# Mutating a minibinder against an ESAT-6-like protein

Our target was the ESAT-6-like protein of *Mycolicibacterium duvalii*.

Target sequence: MSTPAMPPPTGSTALTTDLELMVAIAGKTDARNEELRAMLGSFITAMSSVPASVWGGVAAARFREVVERWNGESVRLHAALARIAETIRDNERILREVAETHSQRIGSVAAAL

Starting binder: MKDKDKEFLEKLLKLLEKVIKAIRKAQKWFIFLFEIFGEDPDHHHDNHPSNFERKFERAEDKASKDHSVLIKVAEKIAKVLKSKQKEYVEDEEK

Predicted starting complex, target first:
Amino acid sequence: MSTPAMPPPTGSTALTTDLELMVAIAGKTDARNEELRAMLGSFITAMSSVPASVWGGVAAARFREVVERWNGESVRLHAALARIAETIRDNERILREVAETHSQRIGSVAAAL
Amino acid sequence: MKDKDKEFLEKLLKLLEKVIKAIRKAQKWFIFLFEIFGEDPDHHHDNHPSNFERKFERAEDKASKDHSVLIKVAEKIAKVLKSKQKEYVEDEEK
Repeated sequence: MSTPAMPPPTGSTALTTDLELMVAIAGKTDARNEELRAMLGSFITAMSSVPASVWGGVAAARFREVVERWNGESVRLHAALARIAETIRDNERILREVAETHSQRIGSVAAAL
Repeated sequence: MKDKDKEFLEKLLKLLEKVIKAIRKAQKWFIFLFEIFGEDPDHHHDNHPSNFERKFERAEDKASKDHSVLIKVAEKIAKVLKSKQKEYVEDEEK
């Protein structure tokens, strides 16, 4: 039988390490969301800049359809990613508060005896 | 954080990378196509515009498919994370 070694956290508890990981993941999600939003915005702008004189009517209509689809979809995507990051941050705060509340409740139960 | 919540978020970040790469590819073919058309509106190669339009359409189609999957995955992850929030509140009430 082997016992996996858990390395001790340097300067933090296991709960604090988990909470820091949640904050880091929320930050990475926001950073990727902004990177994606900037790239999509740049691409949509480039597609919208095609002059009608450069493209025939069929090609221009197709590019317009792509622009409209991506515009609508990108709004939905960025909202979903922002919600994920906000929810991760909310969950981190709740987990921290639950740990504090459980300590208070144990003390309150003992006092009520 | 639980291992499966970590796995979901890692999957999201990997899918974001995939979509970013696909969009970059579509953008590169679009810029290339626009530069060629802008220099010679009379088409200076045989089926040159239709070839680059096809390449753009293929790259755009791939990016759109990956983007659609990303939206669905992101929405599923948001629901899972919200459900965990309810569990945390129920634990607090005990």

Every structure and binding outcome here was predicted, with no measured affinities behind them.

## Candidate 1

We began with four binder mutations: p.Lys6Arg, p.Pro41Lys, p.Tyr88Ile and p.Asp91Phe. Lys6 had touched target Leu21, and Tyr88 target Asn91 and Leu95; the others lacked steady contacts.

This was a better predicted binder and became the reference, the design to build on and beat. Ile88 added target Ile94, plausibly improving hydrophobic packing, though removing a helical proline may also have helped.

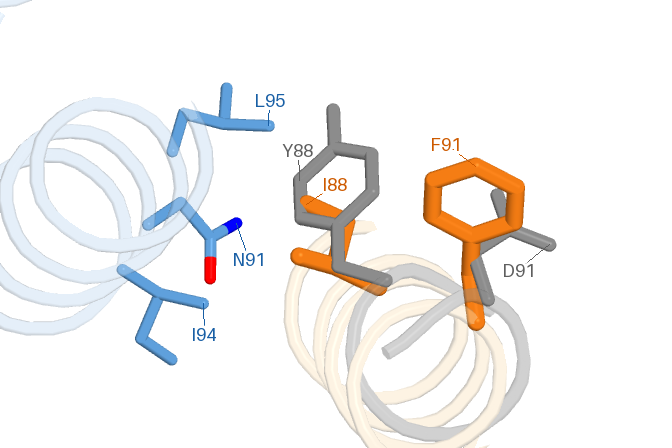
Mutations p.Tyr88Ile and p.Asp91Phe, old side chains gray and new orange, with target Asn91, Ile94 and Leu95 blue. Each close-up shows one of several predicted models, with close polar atoms joined by dashes; the text goes by what most predictions agree on, which may be fewer bonds.

## Candidate 2

Next came p.Leu9Trp, p.His67Lys and p.Ile71Leu. Leu9 had touched target Ile25 and Ile88, while His67 and Ile71 shared target Glu73 and Leu77.

The calculation disfavored this candidate. Lys67 lost histidine's hydrogen bond to Glu73 and its Leu77 contact, and Leu71 left Glu73, suggesting a looser fit.

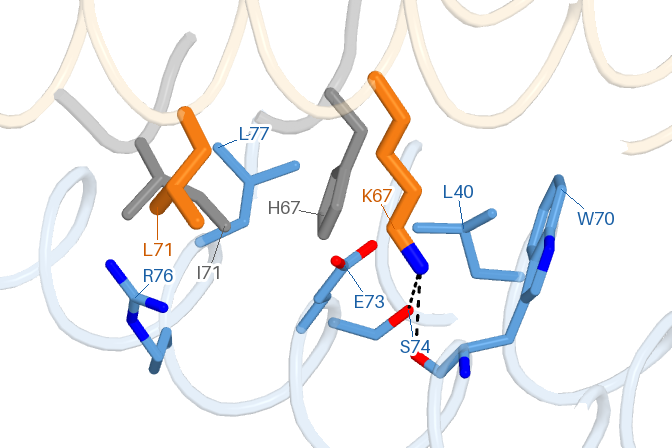
Mutations p.His67Lys and p.Ile71Leu with target Glu73 and Leu77.

## Candidate 3

Here we had p.Arg24Ile, p.Glu75Asn and p.Ile88Met. Arg24 had touched target Met39, Glu75 had paired with target Arg76, and Ile88 had rested against target Asn91, Ile94 and Leu95.

Predicted binding was far poorer, and the binder could not be placed reliably. Losing the salt bridge was one possible cause.

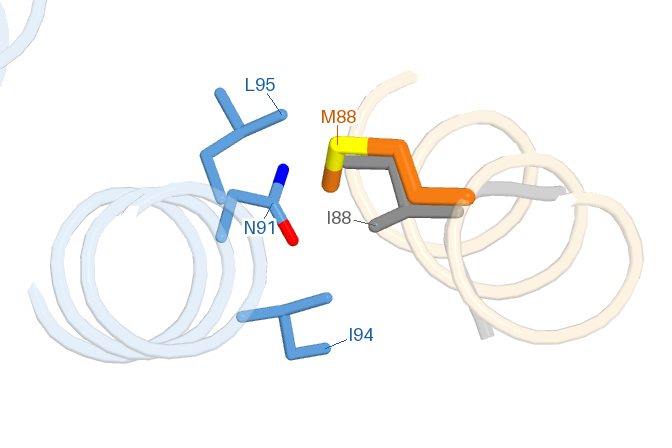
Mutation p.Ile88Met with target Asn91, Ile94 and Leu95.

## Candidate 4

This candidate combined p.Ile23Gln, p.Phe32Lys, p.Ile77Val and p.Gln85Lys. Ile23 had touched target Met39, Leu40 and Trp70, and Ile77 target Ile84; Gln85 had hydrogen-bonded to target Asn91. Phe32 had no steady partner.

The set was predicted to be harmful. Gln23 gained target Leu36 but lost Leu40 and Trp70, and Lys85 lost the hydrogen bond. A polar amide probably suited the greasy surroundings of position 23 poorly.

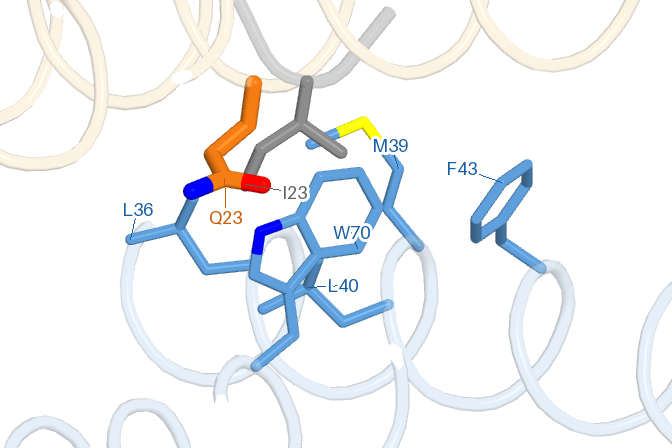
Mutation p.Ile23Gln with target Leu36, Met39 and Trp70.

## Candidate 5

Then came p.His67Lys, p.Ser68Arg and p.Ile77Phe. His67 had hydrogen-bonded to target Glu73, which Ser68 grazed, and Ile77 had met target Ile84.

We got a poorer predicted binder, although both new positive residues formed salt bridges with Glu73. Lys67 lost contact with target Trp70 and Arg68 approached the positive target Arg69, perhaps outweighing those gains.

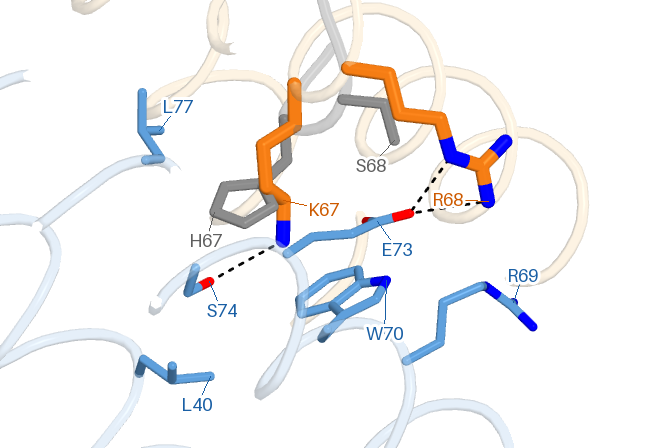
Mutations p.His67Lys and p.Ser68Arg with target Arg69, Trp70 and Glu73.

## Candidate 6

We turned to p.Phe30Glu, p.Phe34Leu, p.Glu75Leu and p.Leu81Gln. The phenylalanines had covered a target patch including Phe43, Trp55 and Phe63. Glu75 had paired with target Arg76, and Leu81 had touched target Ile84, Thr87 and Ile88.

The calculation strongly disfavored them. The new residues lost Trp55, Phe63, Ile88 and the salt bridge. Placing glutamate's charge among hydrophobic residues was probably costly.

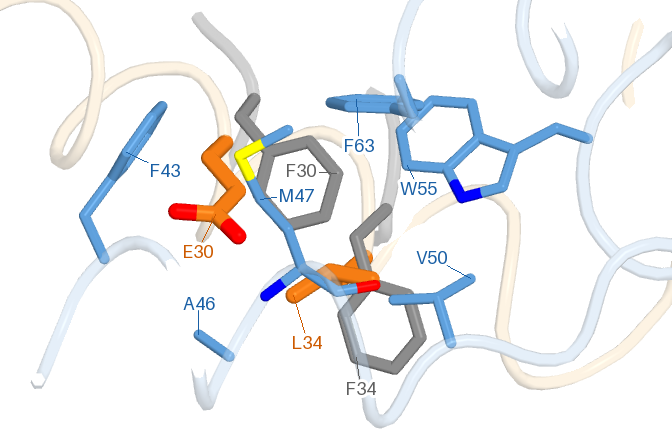
Mutations p.Phe30Glu and p.Phe34Leu with target Phe43, Trp55 and Phe63.

## Candidate 7

What about p.Leu9Gln, p.Ala63Phe, p.Leu81Val and p.Ile88Glu? The old residues' target partners had included Ile25, Trp70, Ile84 and Leu95, respectively.

This was a far poorer predicted binder, without a trustworthy pose. Two hydrophobic side chains had turned polar, and phenylalanine may have crowded Trp70.

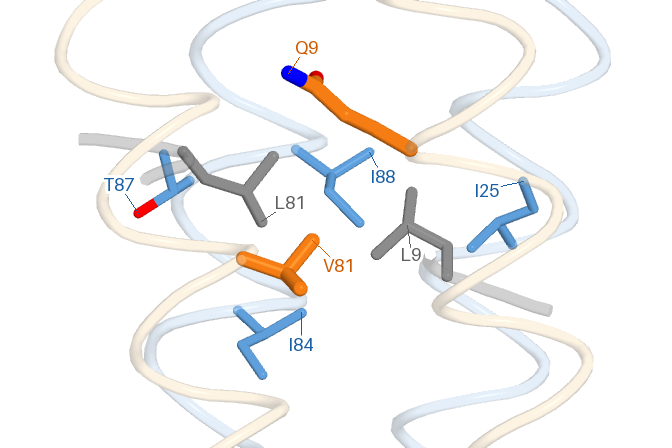
Mutations p.Leu81Val and p.Leu9Gln, overlaid on the reference pose, with target Ile25 and Ile84.

## Candidate 8

The next set was p.Met1Asn, p.Leu9Ile, p.Phe30Gln and p.Glu57Asp. In that order, the old residues had contacted the target's Met22, Ile25, aromatic patch and Arg62.

Together they were predicted to be very harmful. No dependable pose emerged, so blaming the polar residue at position 30 remained an inference.

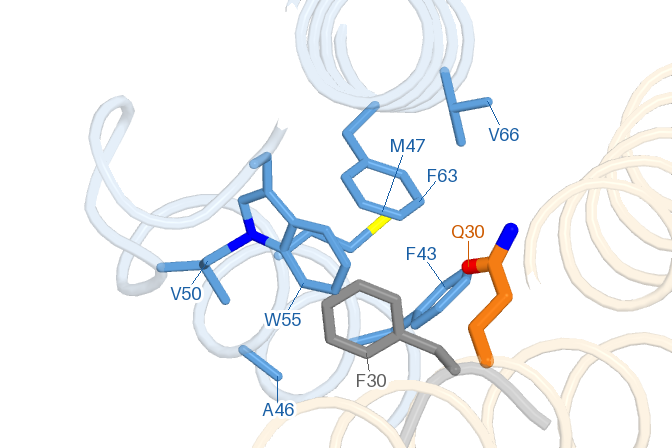
Mutation p.Phe30Gln, overlaid on the reference pose, with target Phe43 and Phe63.

## Candidate 9

Now we had p.Arg24Lys, p.Gln27Tyr, p.Phe30Met and p.Glu57Asp. Arg24 had touched target Met39, Gln27 and Phe30 had shared target Phe43, and Glu57 had paired with target Arg62.

The calculation favored this candidate, making it the reference. The binder shifted, setting Tyr27 against target Leu36, Met39, Leu40 and Trp70, and Met30 against target Phe43, Phe63, Val66 and Trp70. Lys24 formed a salt bridge with target Glu35, while Asp57 kept the one with Arg62. A broad ring beside a flexible methionine plausibly fitted this hydrophobic surface better, but no mutation was tested alone.

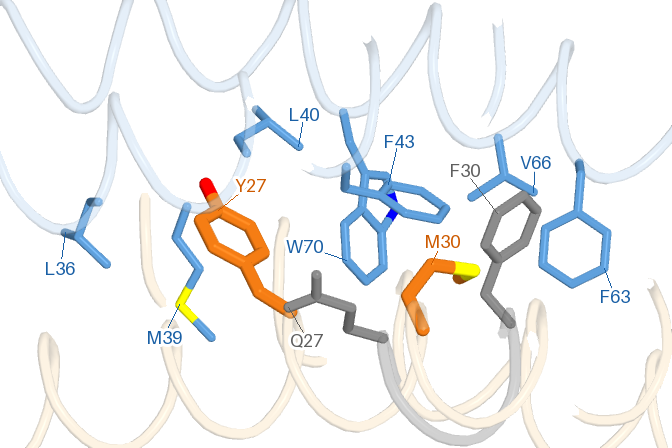
Mutations p.Phe30Met and p.Gln27Tyr, the old binder overlaid on the new pose, with target Met39, Phe43 and Trp70.

## Candidate 10

From there came p.Leu33Phe, p.Phe34Met, p.Phe56Ile and p.Ala78Gly. Leu33 had grazed target Phe63, which Phe34 and Phe56 both contacted, and Ala78 had touched target Ile84.

Predicted binding was much poorer. Met34 lost target Phe43 and Trp55 despite finding other neighbors, and Ile56 lost target Arg62. Reduced aromatic packing and a helix-loosening glycine were likely contributors.

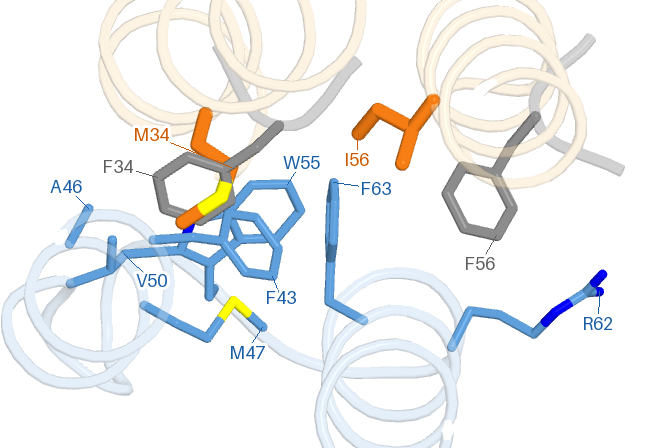
Mutations p.Phe34Met and p.Phe56Ile with target Phe43, Trp55 and Arg62.

## Candidate 11

This one carried p.Leu9Ile, p.Leu33Ala and p.Lys94Gln. Leu9 had touched target Ile25, Leu33 had skimmed target Phe63, and Lys94 had no steady partner.

The trio was predicted to be helpful and entered the reference. Ala33 settled against Phe63, while Ile9 and Gln94 made no lasting target contact. Those contacts did little to explain the gain.

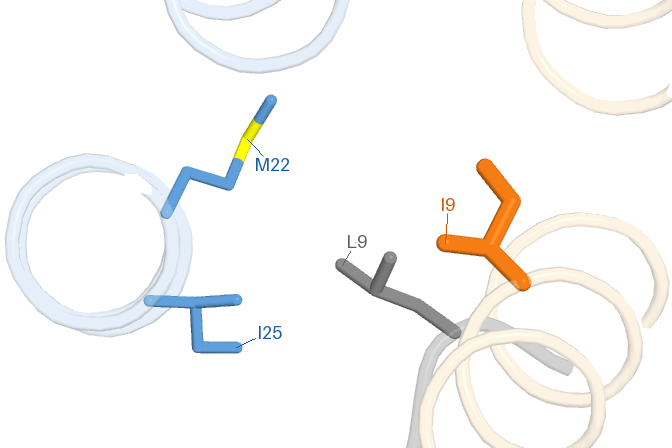
Mutation p.Leu9Ile with target Met22 and Ile25.

## Candidate 12

We moved to p.Gly38Leu, p.Glu60Lys and p.Leu81Gln. Gly38 had lacked steady contacts, Glu60 had touched target Val66, and Leu81 target Ile84, Thr87 and Ile88.

The result was a poorer predicted binder. Leu38 reached target Val50 and Trp55, but Lys60 sat near target Arg62, and Gln81 again lost Ile88. Repulsion and lost packing may have dominated.

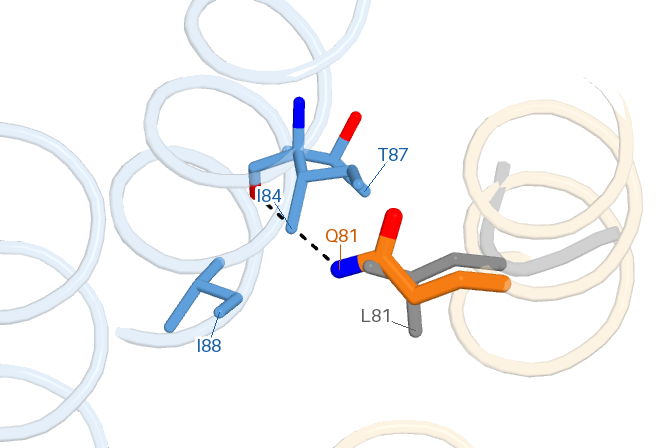
Mutation p.Leu81Gln with target Ile84, Thr87 and Ile88.

## Candidate 13

Next were p.Met30Asn, p.Lys41Tyr, p.Glu75Asp and p.Ile77Phe. The old residues' target partners had included Phe43, Trp55, Arg76 and Ile84, respectively.

The calculation heavily disfavored this set and gave no convincing pose. Short, polar asparagine probably could not replace methionine among the target's aromatic rings.

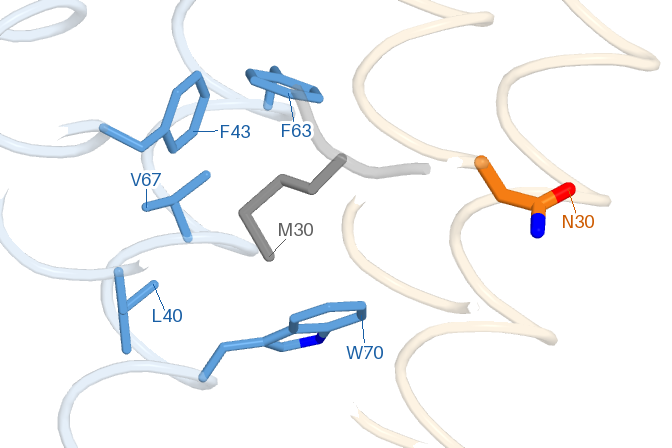
Mutation p.Met30Asn, overlaid on the reference pose, with target Phe43, Phe63 and Trp70.

## Candidate 14

Here the mutations were p.Tyr27Leu, p.Met30Gln and p.Ser68Lys. Tyr27 and Met30 had covered the hydrophobic surface around target Trp70, and Ser68 had brushed target Glu73.

A far poorer predicted binder resulted. In a shifted pose, Leu27 touched only target Phe43, and Gln30 scarcely reached target Phe63. A salt bridge from Lys68 to Glu73, close to the positive target Arg69, apparently could not compensate.

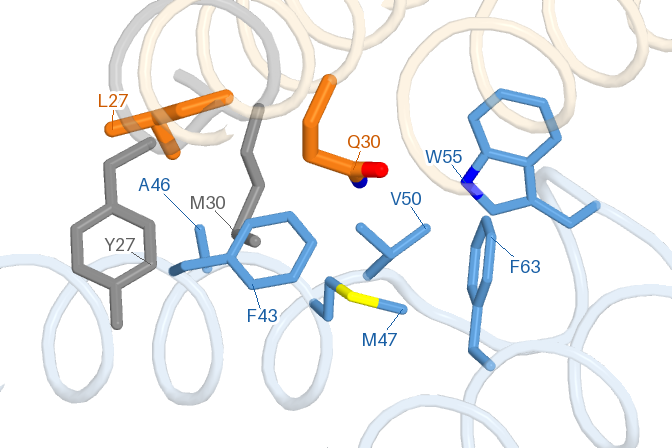
Mutations p.Tyr27Leu and p.Met30Gln, the old binder overlaid on the new pose, with target Phe43 and Phe63.

## Candidate 15

What of p.Phe34Leu, p.Lys41Phe and p.Ser68Asp? Phe34 had touched target Phe43, Met47, Trp55 and Phe63, Lys41 target Val54 and Trp55, and Ser68, lightly, target Glu73.

These were predicted to be very harmful, leaving the pose uncertain. Possible reasons included the missing ring at position 34 and repulsion between Asp68 and Glu73.

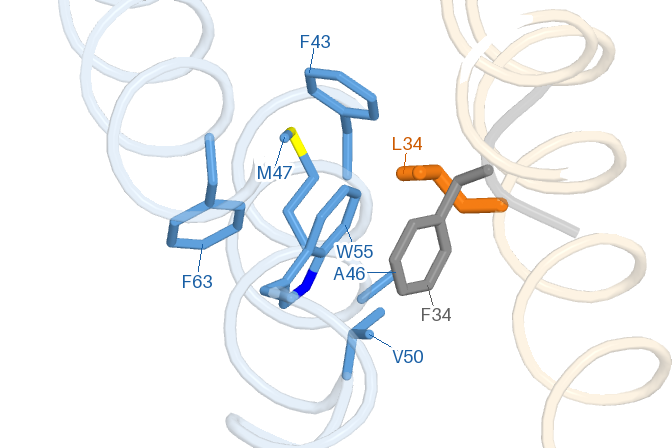
Mutation p.Phe34Leu with target Phe43, Trp55 and Phe63.

## Candidate 16

Two reversions, p.Met30Phe and p.Asp57Glu, accompanied p.Ala74Ile. Met30 had touched target Phe43, Phe63, Val67 and Trp70, Asp57 had paired with target Arg62, and Ala74 had grazed target Leu77, Ala80 and Ile84.

The candidate was strongly disfavored by the calculation. Phe30 lacked the Phe63 and Val67 contacts, Glu57 kept the salt bridge, and Ile74 met target Leu77 and Leu81. Extra bulk may have disturbed the fit, since binder Tyr27 also lost target Leu40.

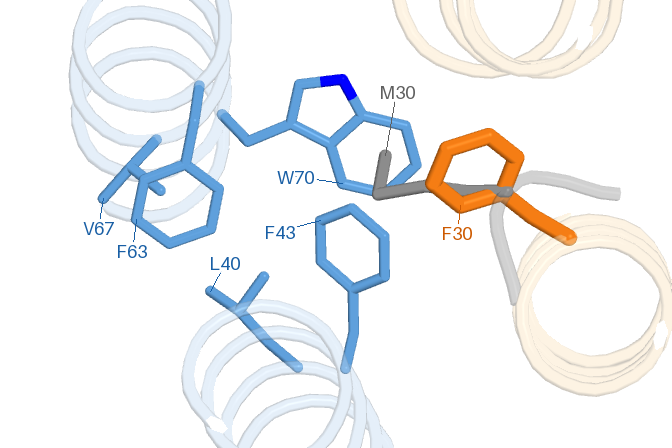
Mutation p.Met30Phe with target Phe43, Phe63, Val67 and Trp70.

## Candidate 17

We then saw p.Tyr27Thr, p.Asp57Pro, p.Glu60Met and p.Ala63Asp. Tyr27 and Ala63 had shared target Trp70, Asp57 had paired with target Arg62, and Glu60 had touched target Val66.

Predicted binding was far poorer. Met60 gained Trp70, but Thr27 lost target Leu36, Pro57 lost the salt bridge, and Asp63 hardly reached Trp70. Proline may also have strained the helix.

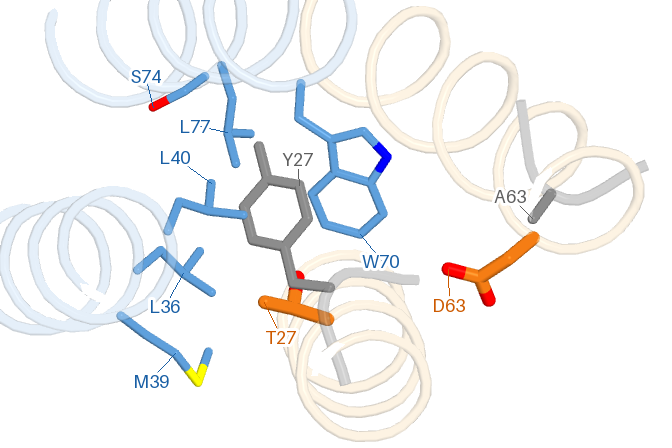
Mutations p.Tyr27Thr and p.Ala63Asp with target Leu36 and Trp70.

## What the predictions favored

The best design was candidate 11, a far better predicted binder than the start. It carried the mutations of candidates 1, 9 and 11.

Final binder: MKDKDREFIEKLLKLLEKVIKAIKKAYKWMIFAFEIFGEDKDHHHDNHPSNFERKFDRAEDKASKDHSVLIKVAEKIAKVLKSKQKEIVEFEEQ

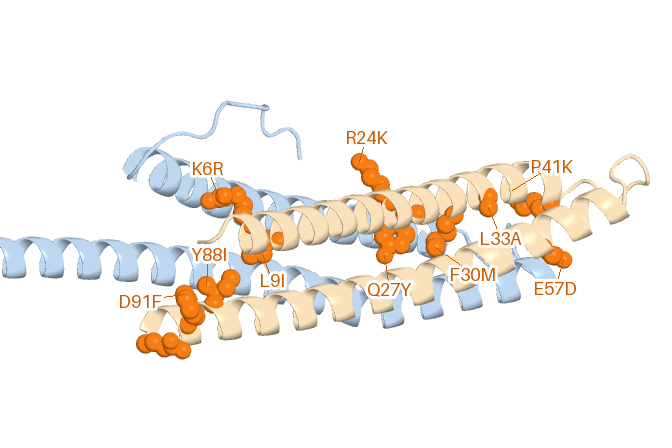
The final complex, target pale blue and binder pale orange, with side chains that differ from the start as orange spheres.

So what did this target want? Because mutations came in groups, each lesson was an inference. The predictions favored binder Tyr27, Met30 and Phe34 across the hydrophobic surface around target Phe43, Trp55, Phe63 and Trp70. They also favored nonpolar side chains at binder positions 23 and 81, and small ones at 33, 63 and 74. Around that core, binder Lys24, Asp57 and Glu75 paired with target Glu35, Arg62 and Arg76, while binder His67 hydrogen-bonded to target Glu73.

The calculation disfavored binders with polar replacements at 23, 30 or 81, those that gave up the ring at 27 or 34, and those with new positive charges beside target Arg62 or Arg69. Extra salt bridges did not rescue candidates that lost hydrophobic packing.